# A nanobody on the strands and helices of a nucleotidyl transferase domain

The surface covered by this nanobody spanned several strands and the neighboring helices of a bacterial polymerase nucleotidyl transferase domain-containing protein, mixing charged, aliphatic and aromatic side chains. All structures and binding outcomes here were computed, and none was measured.

Target: MQTAALDLPAEQIAEFCRKWQIQRLWLFGSVLRDDVSPHSDVDVLVEFAPEARWNLLDLAGIEQELSALIGRTVDLVDRQSVEQSDNWIRRQHILATARLWYAAR

Starting nanobody: EVQLVESGGGLVQAGGSLGLSCSASGLTSDLLLMGWYRQAPGKQREFVARIYIDGDIDYADTVKGRFTISRDNAKNTVYLQMNSLKPEDTAVYYCSSEDEFLNDYWGQGTLVTVSS

Backbone model:
Amino acid sequence: MQTAALDLPAEQIAEFCRKWQIQRLWLFGSVLRDDVSPHSDVDVLVEFAPEARWNLLDLAGIEQELSALIGRTVDLVDRQSVEQSDNWIRRQHILATARLWYAAR
Amino acid sequence: EVQLVESGGGLVQAGGSLGLSCSASGLTSDLLLMGWYRQAPGKQREFVARIYIDGDIDYADTVKGRFTISRDNAKNTVYLQMNSLKPEDTAVYYCSSEDEFLNDYWGQGTLVTVSS
């Protein structure tokens, strides 16, 4: 798998997403820009399958596992919380700039 | 070679409606999403709407409630129904898609002009 700032095995990302019942995974924010630092967090938007029932400790664990997998600190943002937020400026920016990284079939 | 071809652009009065379509050809794999972006003169390209292979849909807040995206998988065609059009909707509208290998495809664009 190639992205502008990341060198990842696509099979490992797909297995991770199936394990955690992830429907779609996107990259957004600084990782998509040419000014990315190797120390910058990687902003990841996640949408879970409707049957997924993850609590806050699970989300922290998912974030840490993905961080270990890609070798960068991940800031995991749940799509449902973005959709429910009244911060429409941030929601619009994320949706407009996000690049699809994984989608379940 | 994958090609996306838009049609349906034109001149419409404010408050009116217009339908856009985009057909994909030359496909060697499934398209995971199809969508629309637009670019007004002197402005950056902005997201309008996208529809995923499973039928889920995203809209930009500026068009939500006025625009409707739909997809015909048998024809590999995406549609954008635009209602209650405003002069600020004037732009070149671009069809876009992403395949299962994460390749991006873009159409050449179709001009929509909304006059007062």

Numbering runs sequentially along each chain, without an antibody scheme. Each variant was built on the best design so far, initially the starting nanobody, and every change belongs to the binder.

## CDR2 and the target's R24, W26 and R79

The binder bearing Y52S/D56E was predicted to underperform the starting design. Y52 had packed against the target's R24 and W26 and hydrogen-bonded to W26, while D56 formed a salt bridge with R24. Serine removed the ring and glutamate lengthened the acid, but without a reliable pose neither could be singled out.

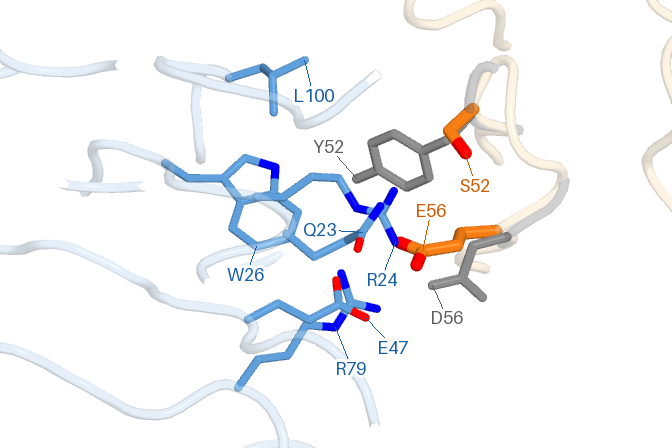
Y52S/D56E laid onto the earlier pose near R24, W26 and E47, with old side chains gray, new ones orange and target residues blue. Here and below, any dashes link polar atoms that lie close in one sampled model; a bond that most other predictions lack is treated as absent in the text.

With Y52S/D58N, predicted affinity diminished. Besides losing the same ring, this variant neutralized D58, which had paired with the target's R79. Its placement was uncertain, and either loss could have mattered.

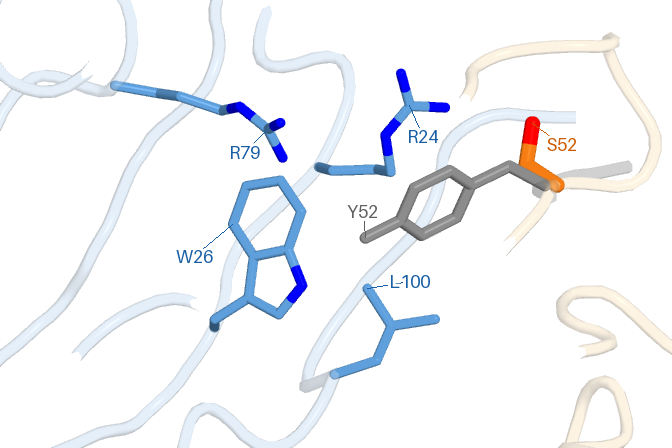
Y52S laid onto the earlier pose near the target's R24, W26 and R79.

Introduced alone, D54Y was a predicted setback for binding. The aspartate had hydrogen-bonded to the target's Q23 and formed a salt bridge with R24. No dependable pose emerged, though a bulky, neutral tyrosine could not have reproduced that charge pairing.

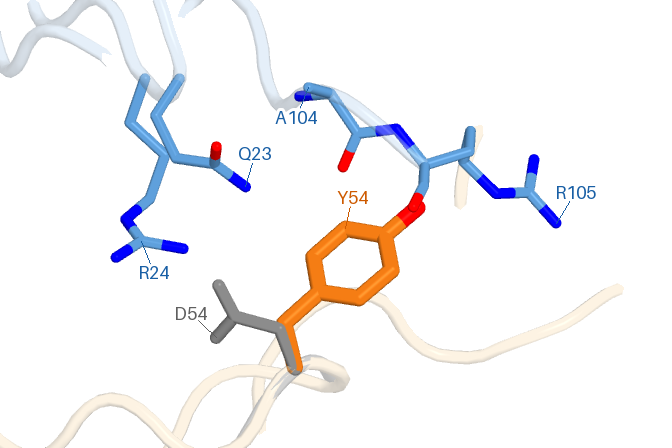
D54Y laid onto the earlier pose near the target's Q23 and R24.

The D58Q binder also fell behind the starting design in the predictions and could not be placed reliably. D58 had sat near both the target's positive R79 and its negative E83. Swapping in an amide suggested that the attraction was worth more than relief from the repulsion.

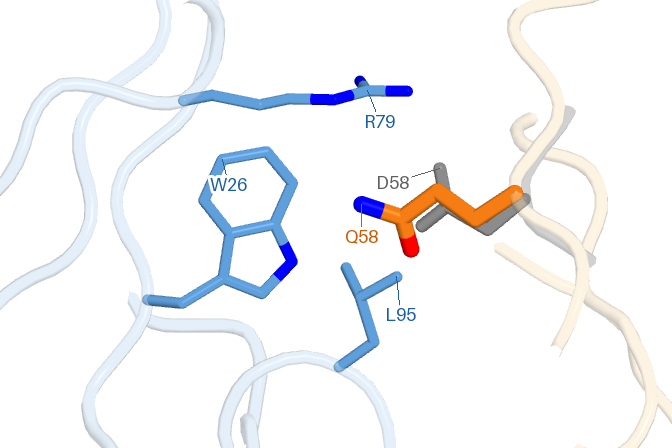
D58Q with the target's W26, R79 and L95.

For Y52E, modelled affinity dropped. An acid near the target's R24 might seem attractive, but it replaced the ring that lay against R24 and W26. The pose was unresolved, so lost packing was only a likely explanation.

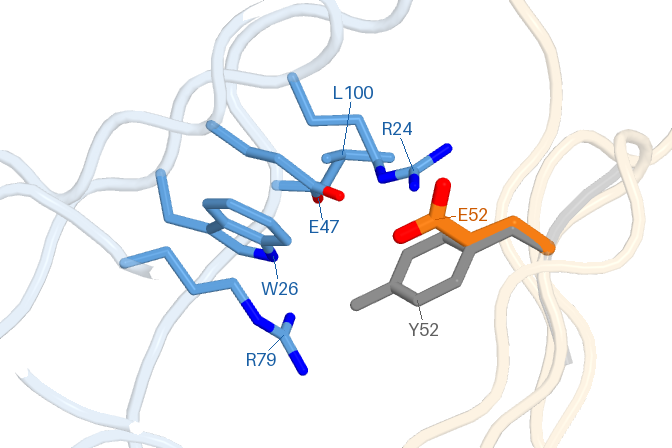
Y52E laid onto the earlier pose near the target's R24, W26 and E47.

## CDR3 and the target's C-terminal stretch

E100T set predicted binding back. This CDR3 glutamate had formed a salt bridge with R105, the target's last residue. Threonine is shorter and uncharged, which may explain why the variant found no convincing pose.

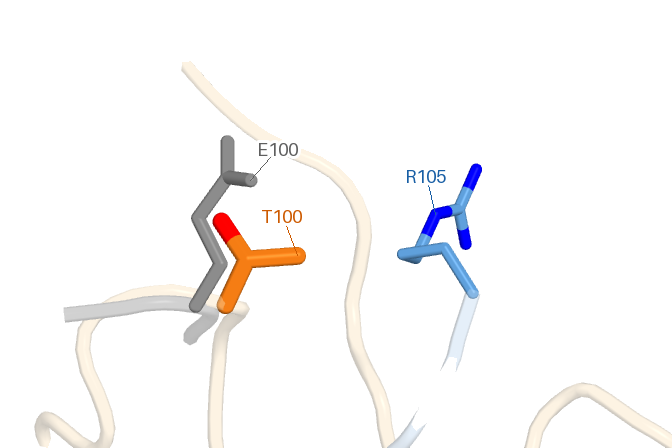
E100T with the target's R105.

The binder bearing I57Y/L102F was predicted to outperform the starting design. Position 57 in CDR2 made no consistent target contact before or after. In CDR3, L102 had touched the target's M1 and W101, whereas F102 packed against L27, R99, L100 and W101 and made a backbone hydrogen bond to R99.

Elsewhere, the binder's D30 gained packing on the target's R105, while its F47 lost contact with L95 and its Y52 lost the hydrogen bond to W26. The broad phenyl ring plausibly suited this largely nonpolar patch, but the changes were not tested separately. Both were carried forward.

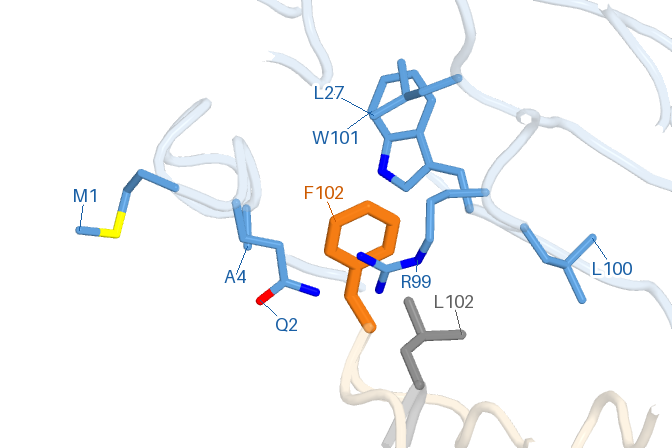
L102F with the target's M1, L27, R99, L100 and W101.

With D104E, predicted affinity fell far below that of the new best design. CDR3's D104 had rested against the target's R99. Glutamate kept the charge yet yielded no trustworthy pose, hinting that side-chain length mattered here.

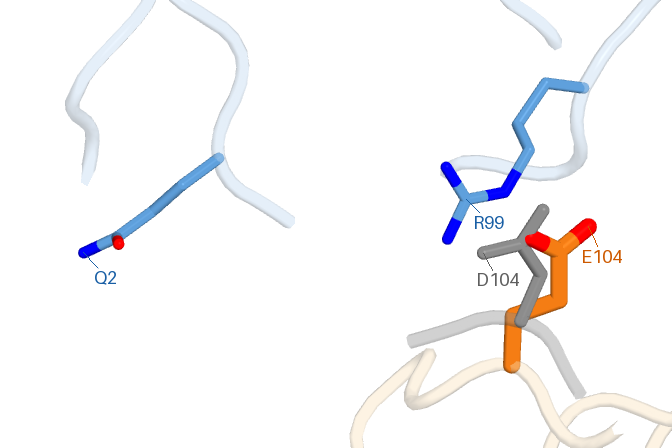
D104E with the target's Q2 and R99.

## CDR1 against the target's L100

Introduced into this binder, L33V was a large predicted setback. L33 had packed against the target's L100, which the shorter valine only grazed. The binder's F47 and Y52 recovered their lost contacts, but D30 left the target's R105 and D54 lost its hydrogen bond to Q23.

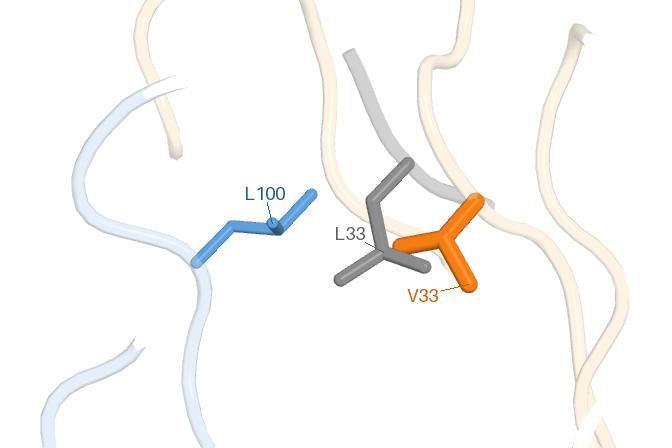
L33V with the target's L100.

The L33I binder was likewise predicted to do far worse, and had no reliable pose. Isoleucine matches leucine in size but, like valine, branches next to the backbone. Together, these variants suggested that meeting the target's L100 took leucine's shape as well as its hydrophobicity.

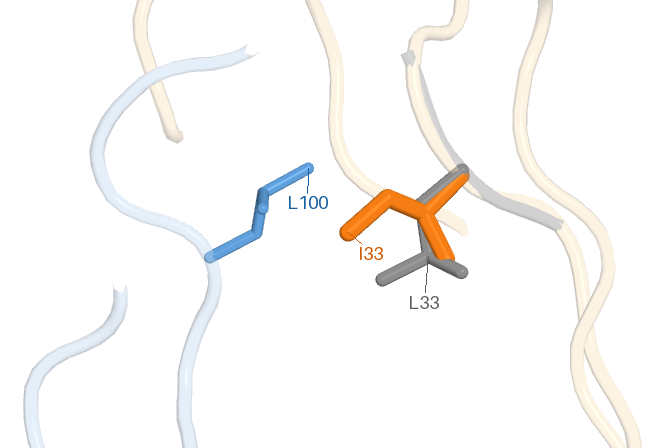
L33I laid onto the earlier pose beside the target's L100.

## Polar contacts across CDR2 and CDR3

For R50M/D56P, computed affinity diminished sharply. CDR2's R50 had hydrogen-bonded to the backbone of the target's L95, and D56 had paired with R24. Methionine cannot donate that bond, and proline removes the charge while constraining the loop. The model could not settle on a pose, and the two effects were inseparable.

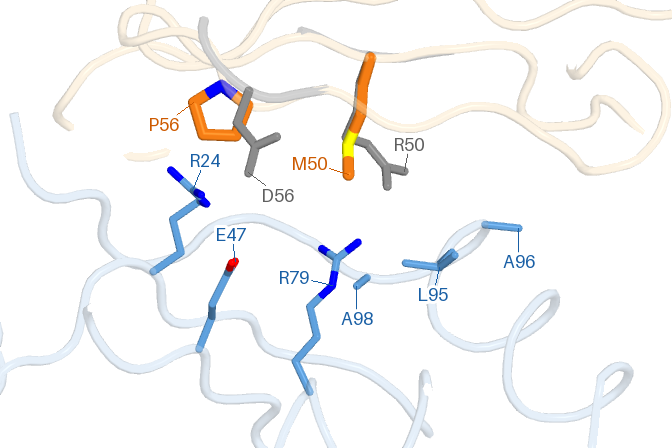
R50M/D56P laid onto the earlier pose near the target's R24, R79 and L95.

E98Q was a predicted improvement for binding and was kept. In CDR3, glutamine preserved the glutamate's packing on the target's L100 and its hydrogen bond to that residue's backbone, but gave up a salt bridge with R99. The binder's Y52 regained its hydrogen bond to W26, while D104 stopped packing on R99. A neutral amide may be cheaper to bury beside a leucine, although the contacts alone did not explain the gain.

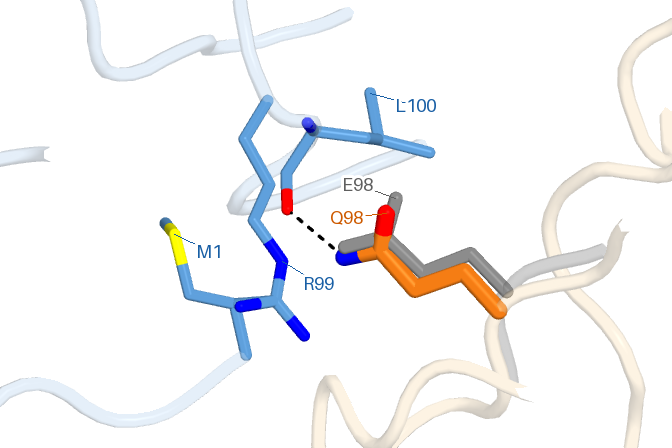
E98Q with the target's M1, R99 and L100.

The binder bearing I53D outperformed the best design so far in the predictions. I53 had packed on the target's R105, whereas D53 formed a salt bridge with R24, joining the CDR2 acids around that arginine.

The binder's framework engaged further too: Y37 hydrogen-bonded to the backbone of the target's A96, and F47 packed on L95 and made a backbone hydrogen bond to Q92. These gains apparently outweighed the loss of the binder's D30 contact with R105 and its D54 bond to Q23. I53D joined I57Y, E98Q and L102F.

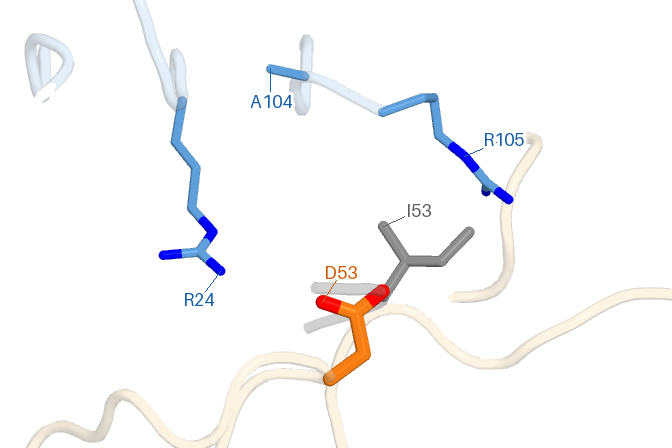
I53D with the target's R24, A104 and R105.

With Q98W/E100N, predicted affinity dropped steeply and no dependable pose remained. Q98 had fitted against the target's R99 and L100, where tryptophan may have been too bulky. Asparagine also removed the charge that paired with R105, so the cost could not be assigned to one change.

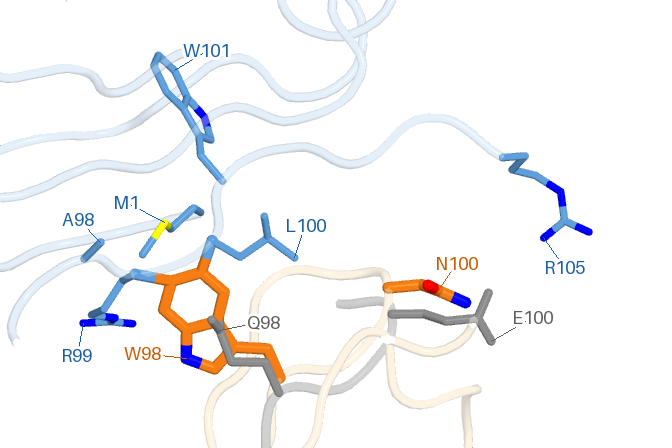
Q98W/E100N with the target's R99, L100 and R105.

## Aromatic and acidic side chains around R24 and R99

Introduced on its own, Y52I was a major setback for predicted binding. Isoleucine still packed on the target's R24 and W26 but could not hydrogen-bond to W26. The binder's L33 and R50 moved against W26 and D56 packed on R24, while D56 and the Y57 backbone lost their links to R79. Nonpolar contact alone seemed a poor substitute for tyrosine.

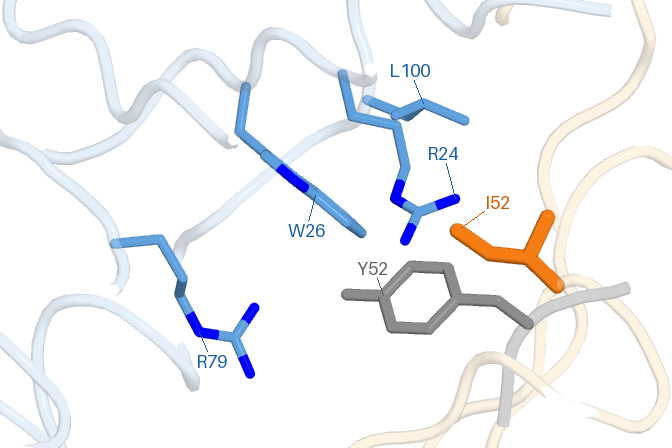
Y52I with the target's R24, W26 and R79.

The D104S binder was predicted to underperform the best design so far. By this stage, D104 both packed on the target's R99 and formed a salt bridge with it, whereas serine scarcely reached it. Alongside D104E, this pointed to a need for both the charge and the length of aspartate.

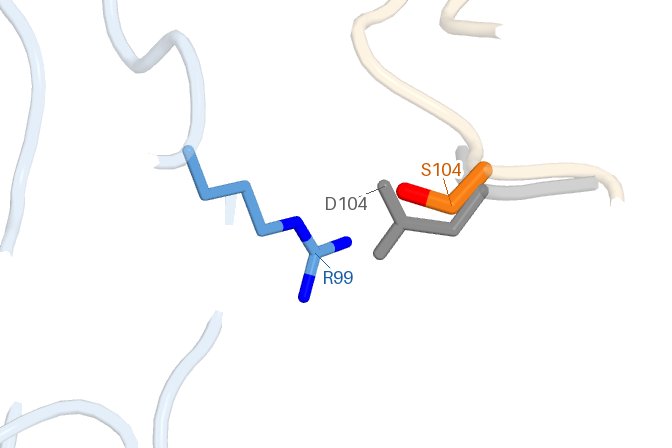
D104S with the target's R99.

For Y52F/Q98W, modelled affinity was far lower, and the pose was uncertain. Phenylalanine kept the ring but lacked the hydroxyl for bonding to the target's W26, while tryptophan again replaced the amide beside L100. With both changed at once, this did not establish the hydroxyl's worth.

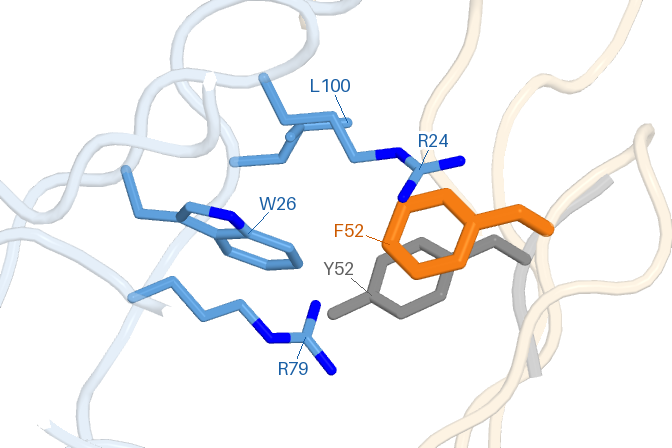
Y52F with the target's R24, W26 and R79.

D54I/E100S was a large predicted setback. Both acids had formed salt bridges, but I54 only brushed the target's R24, and S100 lost touch with R105 without finding a steady partner. The binder's Y52 bond to W26 and its D56 and Y57 links to R79 also disappeared. This agreed with the earlier single changes at both positions.

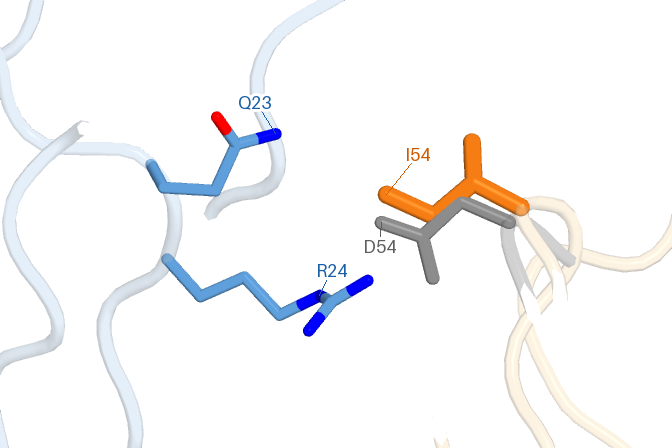
D54I with the target's Q23 and R24.

The binder bearing F102N was predicted to bind less well than the best design so far. F102 had come to pack on the target's L100, W101 and Y102, while asparagine offered only a backbone hydrogen bond to R99. The binder's D61 gained packing on Q92, but Y37 and F47 lost their hydrogen bonds to A96 and Q92. This patch seemed to prefer a large nonpolar side chain.

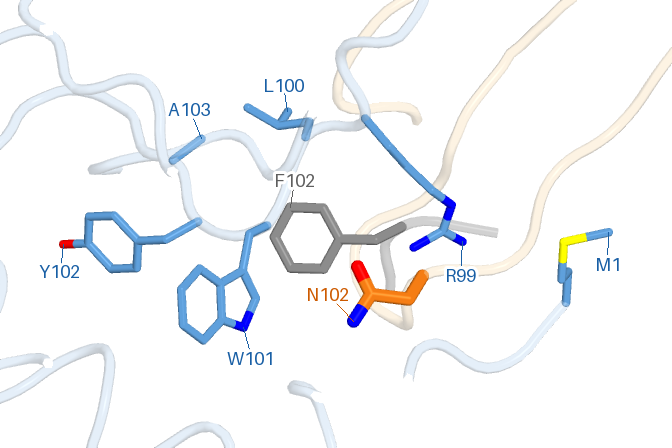
F102N with the target's R99, L100, W101 and Y102.

## What this target wants from a binder

The best design overall carried I53D/I57Y/E98Q/L102F. It was predicted to bind far better than the starting nanobody, though its modelled interface was only moderately confident.

Final nanobody: EVQLVESGGGLVQAGGSLGLSCSASGLTSDLLLMGWYRQAPGKQREFVARIYDDGDYDYADTVKGRFTISRDNAKNTVYLQMNSLKPEDTAVYYCSSQDEFFNDYWGQGTLVTVSS

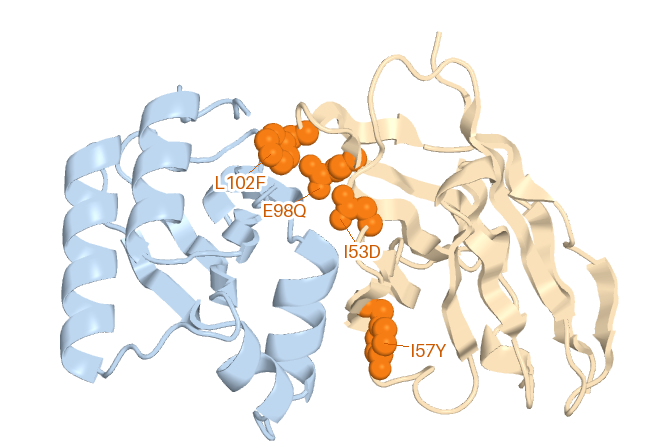
The final complex, with the target pale blue, the binder pale orange and side chains that differ from the start as orange spheres.

The predictions favored a closely fitted core: the binder's L33 and Q98 against the target's L100, its F102 along L100, W101 and Y102, and its Y52 packing on R24 and W26 while hydrogen-bonding to W26.

Around that core, they favored acids facing the target's arginines: the binder's D53 and D54 at R24, D58 at R79, E100 at R105 and D104 at R99. Its D56 bridged R24 and R79, and its R50, Y37 and F47 met the target's L95, A96 and Q92, but none of these was changed alone.

The predictions argued against replacing Y52, putting valine or isoleucine at binder position 33, making 102 small and polar, lengthening D104, or neutralizing the acids at 54, 58, 100 and 104. Tryptophan at 98 was suspect, though never isolated. That position was also the exception on charge, where a neutral glutamine was favored even at the cost of a salt bridge.